Interviewer: How does a nanobody grip helices where greasy side chains lie among charged and polar ones? That is the problem posed by this PilT protein domain protein from Bacillota.

The target sequence is: MTIADFLKVYKKIGFDTNIFIAVFAQEPIGARVLPIIDAVGNKETHEIWTSVLAFSECSVRPYREANWNALDQVKLMFQMPNLTAYHIDEEIAEEAAKLRAAYNVKMPDALIAATAIVKGADVLLTNDYELSAIREISVVRLDELCQ

The starting nanobody is: QVQLVESGGGLVQAGGSLRLSCAASGRTSSIKLMGWFRQAPGKEREIVGAIGNKSSPTYYADSVRGRVTISRDYAQNTVYLQMNSLKPEDTAVYYCAAARRFRFFLLEDPEAYDYWGQGTQVTVSS

In silico complex, binder last:
């Protein structure tokens, strides 16, 4: 699937933490995310839906290293137009428990996937192979997207 | 299509404060990011800080972090740079810049900005 075809099919895109990390760490595969971010924040034709947990996870290394420029970039990303970082409420927490029970995914991953499911995202974008087993939402791995 | 006009530059003693203003006019709704740059004699233009289209957050270069604050007045389409604890090395021409596209990792790159003011001189005497 090309990135262009992905953007034609999916409008409300759930982001796993590792997608944000691929961008911030400037990993080669993170380049595939940049057109998606442009569609969300600049063209405003798409949305990113994620959890406040992803903000927390992205902020750990900047705080640990006292890298305030990196922290500023994380904060700017999470305030981008059409990006929503949802709070974790009881409905999301219960869905996360069901996902962990069914698929044995780690609780942080389960909470992020549960957020996308409960809020009704069109797809969950992830770099984690284990999340592909989740059937409650369409899951696309970043390595399945080509330019 | 966007005009940027800086003001508030001048001569100030070390340890002093100065507030720069950047008034934007024209098609300002197309702006995603505004920034402040400075250029000292014989040096390349460098980022001071940037502010997004939302009321927060902001980005600051390490060399000025803790001494400067960027803010916006949306009603007047104006961005401010408050500079405190000024040092002689802060002497430069300060430029306001605006970008139509928000590009991560390019906040410090002058080529990422589409519109520029003419600059205002800040001189910090010892």
């Amino acid at each position: 699937m090309t990135i262009a075809d992905f953007l034609k099919v999916y409008k409300k895109i759930g982001f796993d933490t590792n997608i944000f990390i691929a961008v911030f760490a400037q990993e080669p595969i993170g380049a595939r995310v940049l057109p998606i971010i442009d569609a969300v924040g600049n063209k405003e034709t798409h949305e990113i839906w994620t959890s406040v947990l992803a903000f927390s996870e992205c902020s750990v290394r900047p705080y640990r290293e006292a890298n305030w420029n990196a922290l500023d970039q994380v904060k700017l990303m999470f305030q981008m137009p059409n990006l929503t970082a949802y709070h974790i409420d009881e409905e999301i927490a219960e869905e996360a428990a069901k996902l962990r029970a069914a698929y044995n995914v780690k609780m942080p991953d389960a909470l992020i996937a549960a957020t996308a499911i409960v809020k009704g995202a069109d797809v969950l974008l992830t770099n984690d192979y284990e999340l592909s087993a989740i059937r409650e939402i369409s899951v696309v791995r970043l390595d399945e997207l080509c330019q | 299509q966007v005009q940027l006009v800086e003001s508030g530059g001048g001569l100030v003693q070390a340890g002093g404060s100065l507030r720069l203003s950047c008034a934007a006019s024209g098609r300002t709704s197309s702006i995603k990011l505004m920034g402040w740059f400075r250029q000292a004699p014989g040096k390349e233009r460098e980022i001071v800080g940037a502010i997004g289209n939302k009321s927060s957050p902001t980005y600051y270069a390490d060399s000025v972090r803790g001494r400067v604050t960027i803010s916006r007045d949306y009603a007047q389409n104006t961005v401010y740079l408050q500079m405190n604890s000024l040092k002689p090395e802060d002497t430069a021409v300060y430029y306001c810049a605006a970008a139509r596209r928000f590009r991560f990792f390019l906040l410090e790159d002058p080529e990422a900005y589409d519109y520029w003011g003419q600059g205002t001189q800040v001189t910090v005497s010892s």

Designer: Every structure and outcome here is computed, and none is measured. Numbering runs sequentially along each chain, without an antibody scheme. Each mutant is compared with the parent, the best design so far.

Interviewer: In the binder's CDR3, F104 rests against target I37, L76 and M77. What does F104L do?

Designer: Predicted affinity rises, and this becomes the parent. L104 meets target F24 and Q73 instead, so a smaller hydrophobic side chain may fit more easily there.

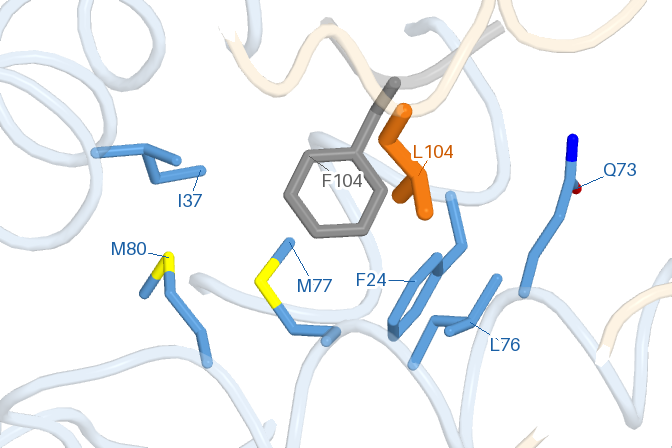
F104L, with the old side chain gray, the new one orange and target residues, including F24, Q73 and L76, blue. Each close-up shows one of several predicted models, with close polar atoms joined by dashes; the discussion ignores those that don't recur across predictions.

Interviewer: Binder F102 touches target L76, and its backbone hydrogen-bonds to N42. What about F102Y?

Designer: It is a poorer predicted binder. Y102 keeps the backbone bond but trades target L76 for M80 and P81, while binder L104 shifts and K32 loses its packing against target N42. The rearrangement may cost more than it returns.

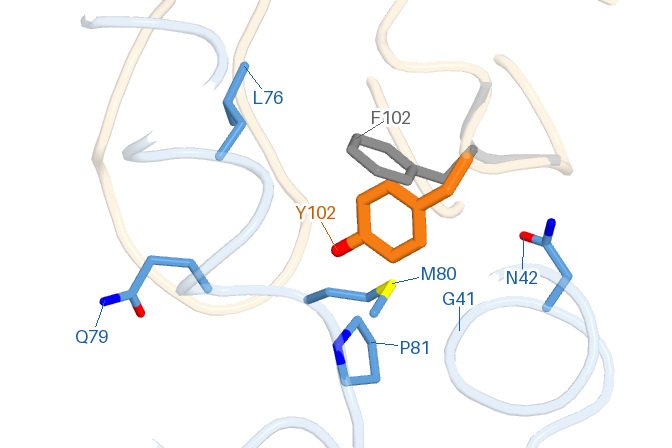
F102Y near target N42, L76, M80 and P81.

Interviewer: And T58R in CDR2, where threonine only grazes target D72?

Designer: Predicted affinity falls. Arginine also just brushes D72, forming no salt bridge, and the contacts leave the loss unexplained.

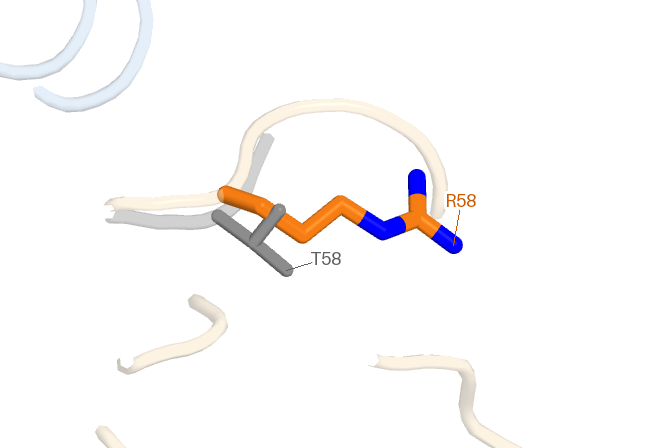
T58R, with no target residue close enough to draw.

Interviewer: Take S56D/P57A/F102Y. Binder S56 has no steady partner, P57 lies against target K75, L76 and Q79, and F102 meets N42 and L76.

Designer: This mutant is predicted to bind better, and all three substitutions carry forward. A57 keeps proline's partners. Y102 now reaches target M80 and P81 while retaining L76 and hydrogen-bonding to its backbone. Since F102Y alone loses ground, the CDR2 changes may help accommodate it or contribute gains of their own.

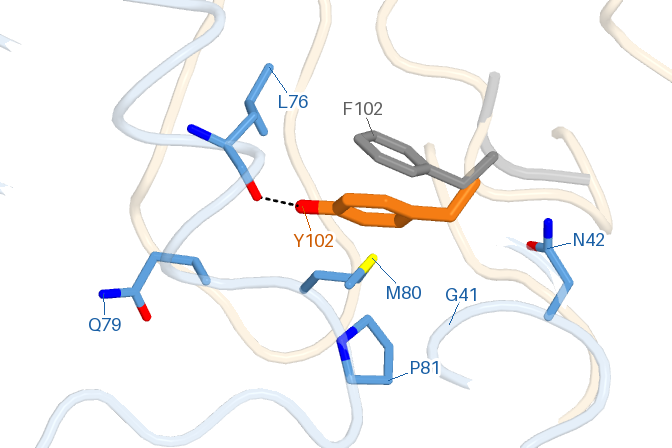
F102Y in this mutant, beside target N42, L76, M80 and P81.

Interviewer: What about L33W/Y59D/R101K? Binder L33 skims target L76, Y59 lies across N69, D72 and Q73, and R101 salt-bridges to D38 and touches N42.

Designer: Predicted affinity falls sharply, and no reliable pose emerges. An aspartate beside target D72 could be repelled, but the three effects cannot be separated.

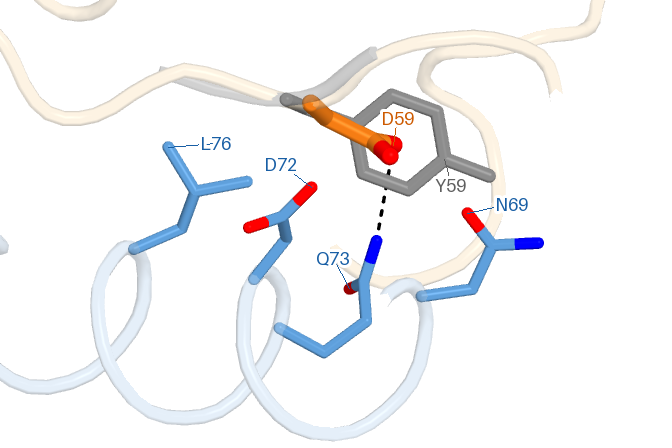
Y59D with target N69, D72, Q73 and L76.

Interviewer: And Y59D/Y102M/F105Q? Binder Y59 covers target N69, D72 and Q73, Y102 engages N42, L76, M80 and P81, and F105 meets V23, F24 and Q73.

Designer: It is a far poorer predicted binder, with no dependable placement. Losing three aromatic rings probably strips away much of the packing.

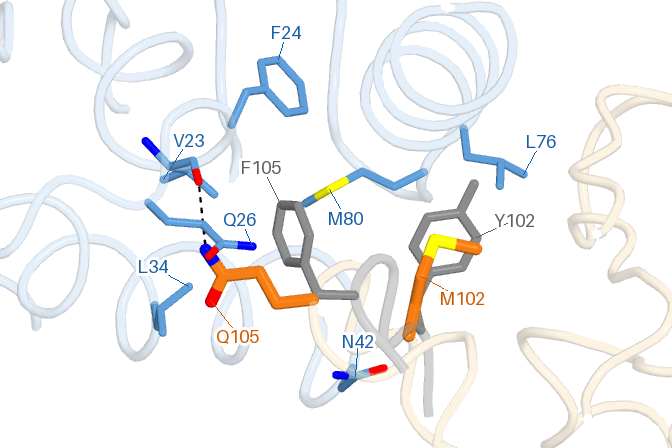
Y102M and F105Q among target residues including V23, F24, L76 and M80.

Interviewer: In L33V/G52L/E108R, the old residues make only glancing contact: binder L33 and G52 with target L76, and E108 with N69. What happens?

Designer: It is predicted to bind much worse. L52 presses on target L76, but binder A57 loses K75 and L76, and Y59 loses N69. Bulk at position 52 may displace its neighbours, though the other substitutions could contribute.

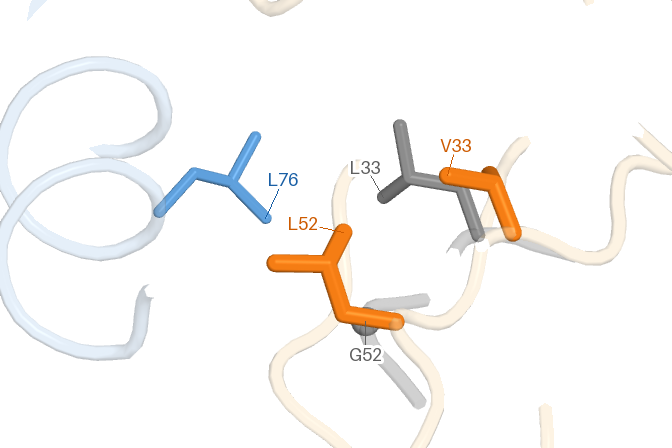
G52L and L33V with target L76.

Interviewer: How about A99L/R100G/L106S? Of these CDR3 residues, only R100 even brushes the target, at N42.

Designer: Predicted affinity falls. None of the new residues makes steady contact, yet binder Y102 loses its packing and hydrogen bond with target L76. These positions may support the loop's shape.

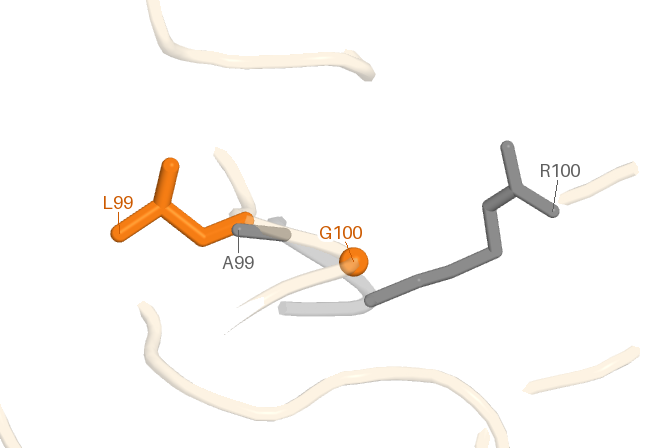
R100G and A99L, with no target residue near enough to show.

Interviewer: What does Y59K do alone, replacing the ring that lies on target N69, D72 and Q73?

Designer: It makes a far poorer predicted binder. Lysine hydrogen-bonds to N69 and touches D72 but loses Q73. Despite the nearby acid, this surface seems to prefer a broad ring to a flexible positive chain.

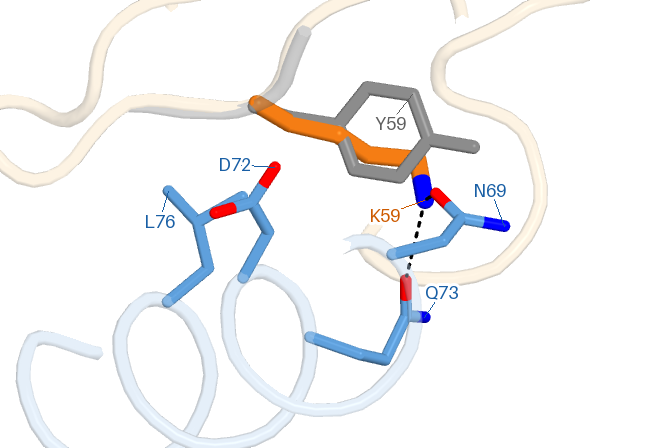
Y59K beside target N69, D72 and Q73.

Interviewer: Consider G52Y/Y59E/F105I. Binder G52 grazes target L76, Y59 covers the D72 patch, and F105 touches V23, F24 and Q73.

Designer: Predicted affinity falls steeply, and the pose is too uncertain to read contacts from. Crowding, charge repulsion and lost aromatic packing are all plausible.

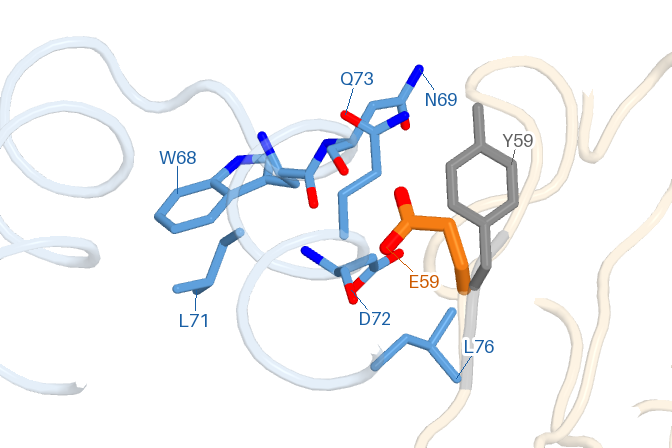
Y59E laid onto the parent's pose, near target N69, D72 and Q73.

Interviewer: And S55M/Y59R/L104I? Binder S55 touches target Q79, Y59 has its usual three partners, and L104 contacts L76 and M77, with a backbone bond to Q73.

Designer: This one is predicted to bind far worse. I104 preserves leucine's contacts, while M55 lets go of target Q79 and R59 misses Q73. The resemblance to Y59K makes the lost tyrosine the leading suspect.

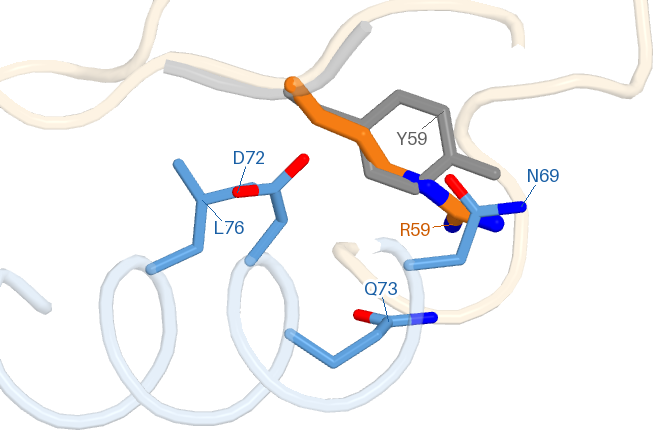
Y59R with target N69, D72 and Q73.

Interviewer: What of G52R/Y102W/L107V? Binder G52 and L107 skim target L76, while Y102 bonds to its backbone and also meets N42, M80 and P81.

Designer: It is a much poorer predicted binder. R52 reaches target Q79 and P81, W102 adds G41, and V107 settles against L76. However, the tyrosine's bond to L76 disappears, as does binder L104's bond to Q73. The larger residues may distort the fit.

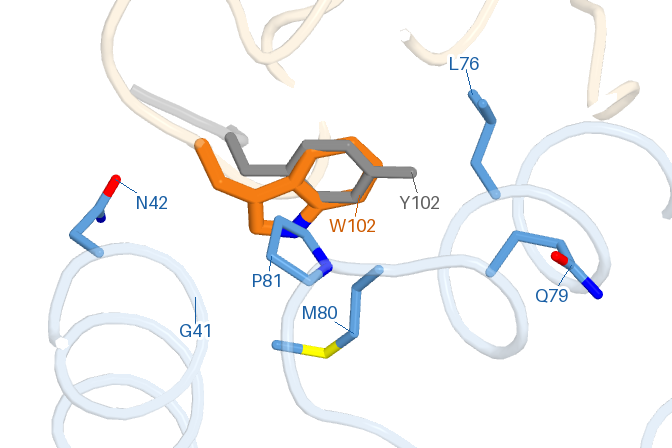
Y102W near target G41, L76, M80 and P81.

Interviewer: Y59L/R101K/Y102K changes the binder residues facing target D72, D38 and L76, respectively. How does it fare?

Designer: Predicted affinity falls a long way, leaving no trustworthy pose. Leucine may be no substitute for the ring, and lysine probably suits the greasy patch around target M80 poorly, but neither effect is isolated.

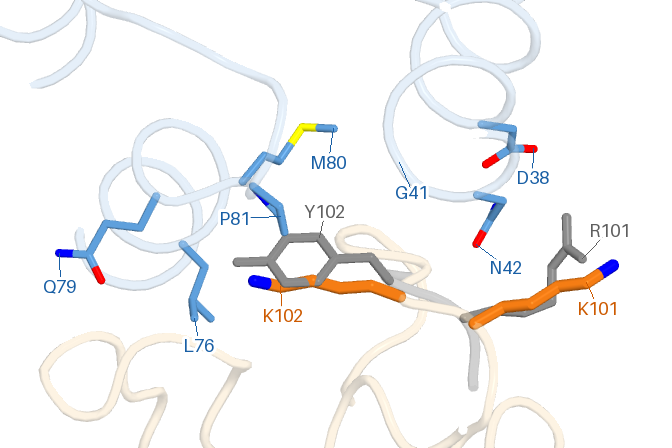
Y102K and R101K with target D38, N42, L76 and M80.

Interviewer: And G52L/A99L/E108K? Binder G52 and E108 lightly touch target L76 and N69, respectively, and A99 has no steady partner.

Designer: The mutant is predicted to bind much worse. L52 contacts target L76 and Q79, while binder A57, Y102 and F105 each lose some packing. Crowding at position 52 again fits, although that position never changes alone.

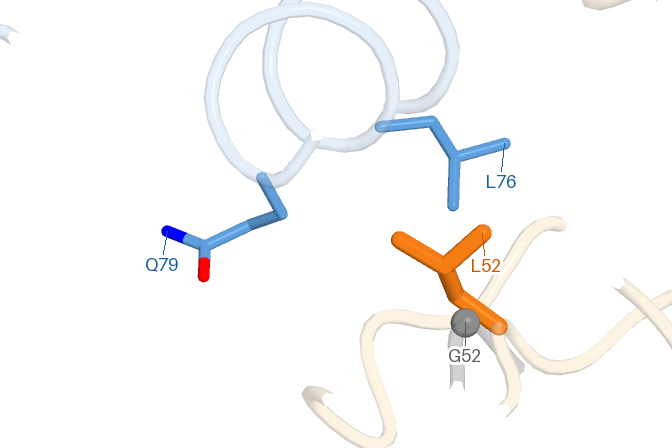
G52L beside target L76 and Q79.

Interviewer: What about S55A/R103D/E111G? Binder S55 rests on target Q79, while R103 and E111 make no lasting contact.

Designer: It is a better predicted binder and becomes the parent. A55 keeps target Q79, D103 just brushes N42, and G111 has no steady partner. These contacts explain little, and no single substitution can take the credit.

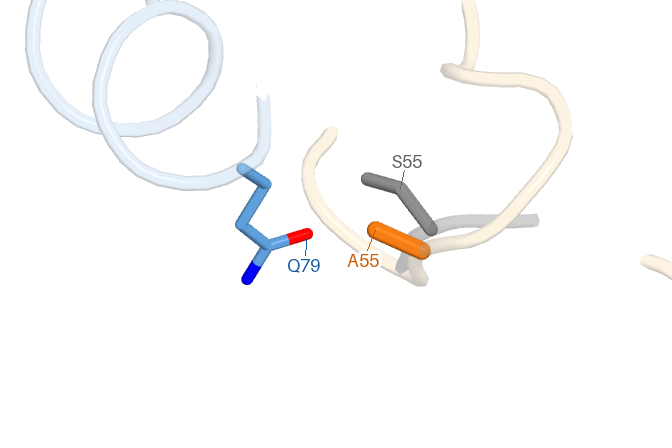
S55A next to target Q79.

Interviewer: And L107V alone, where leucine grazes target L76?

Designer: Predicted affinity is essentially unchanged, so the parent stays. Valine also only skims L76, suggesting that this peripheral position tolerates a modest trim.

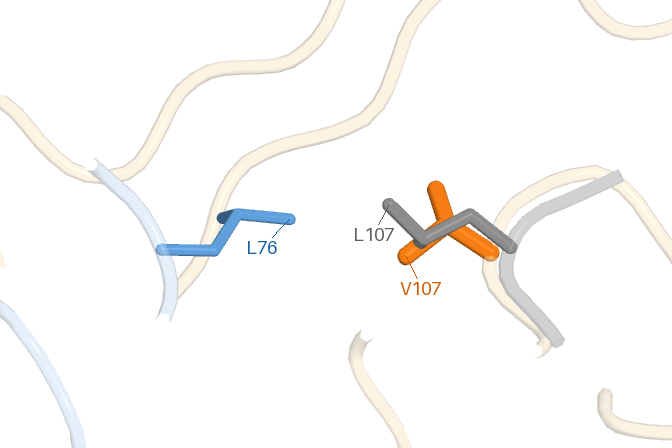
L107V with target L76.

Interviewer: Which design comes out best overall?

Designer: The one carrying S55A/S56D/P57A/F102Y/R103D/F104L/E111G. It is predicted to bind far better than the start, with a confidently modelled interface.

Its sequence is: QVQLVESGGGLVQAGGSLRLSCAASGRTSSIKLMGWFRQAPGKEREIVGAIGNKADATYYADSVRGRVTISRDYAQNTVYLQMNSLKPEDTAVYYCAAARRYDLFLLEDPGAYDYWGQGTQVTVSS

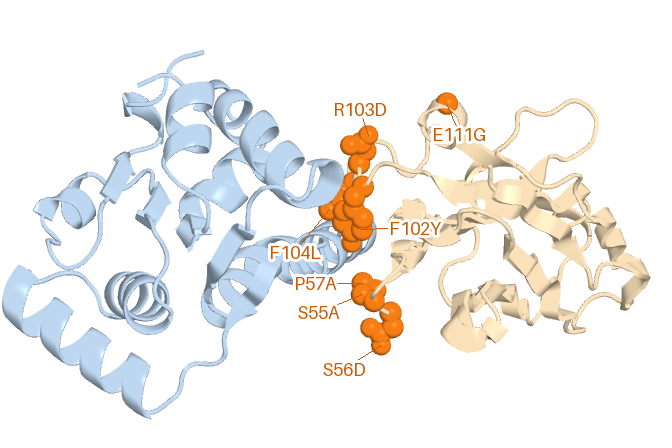
The final complex, with the target pale blue, the binder pale orange and side chains that differ from the start as orange spheres.

Interviewer: So what does this target want from a binder?

Designer: The predictions favor hydrophobic packing from CDR3: leucine at 104 against target L76 and M77, and phenylalanine at 105 against V23 and F24. Tyrosine at 102 spans target L76, M80 and P81, but comes out ahead only alongside binder D56 and A57. In CDR2, they favor tyrosine at 59 across target N69, D72 and Q73, with small residues at 55 and 57 beside Q79.

Around that core, the best design keeps salt bridges from binder K32, R65 and R101 to target E44, D72 and D38, respectively, and a backbone bond from binder Y60 to target D72.

The predictions argue against replacing binder Y59 and, less certainly, against enlarging G52 or removing the rings at 102 and 105. They also give no reward for simply placing a positive charge near target D72, or for adding contacts where the existing fit suffers.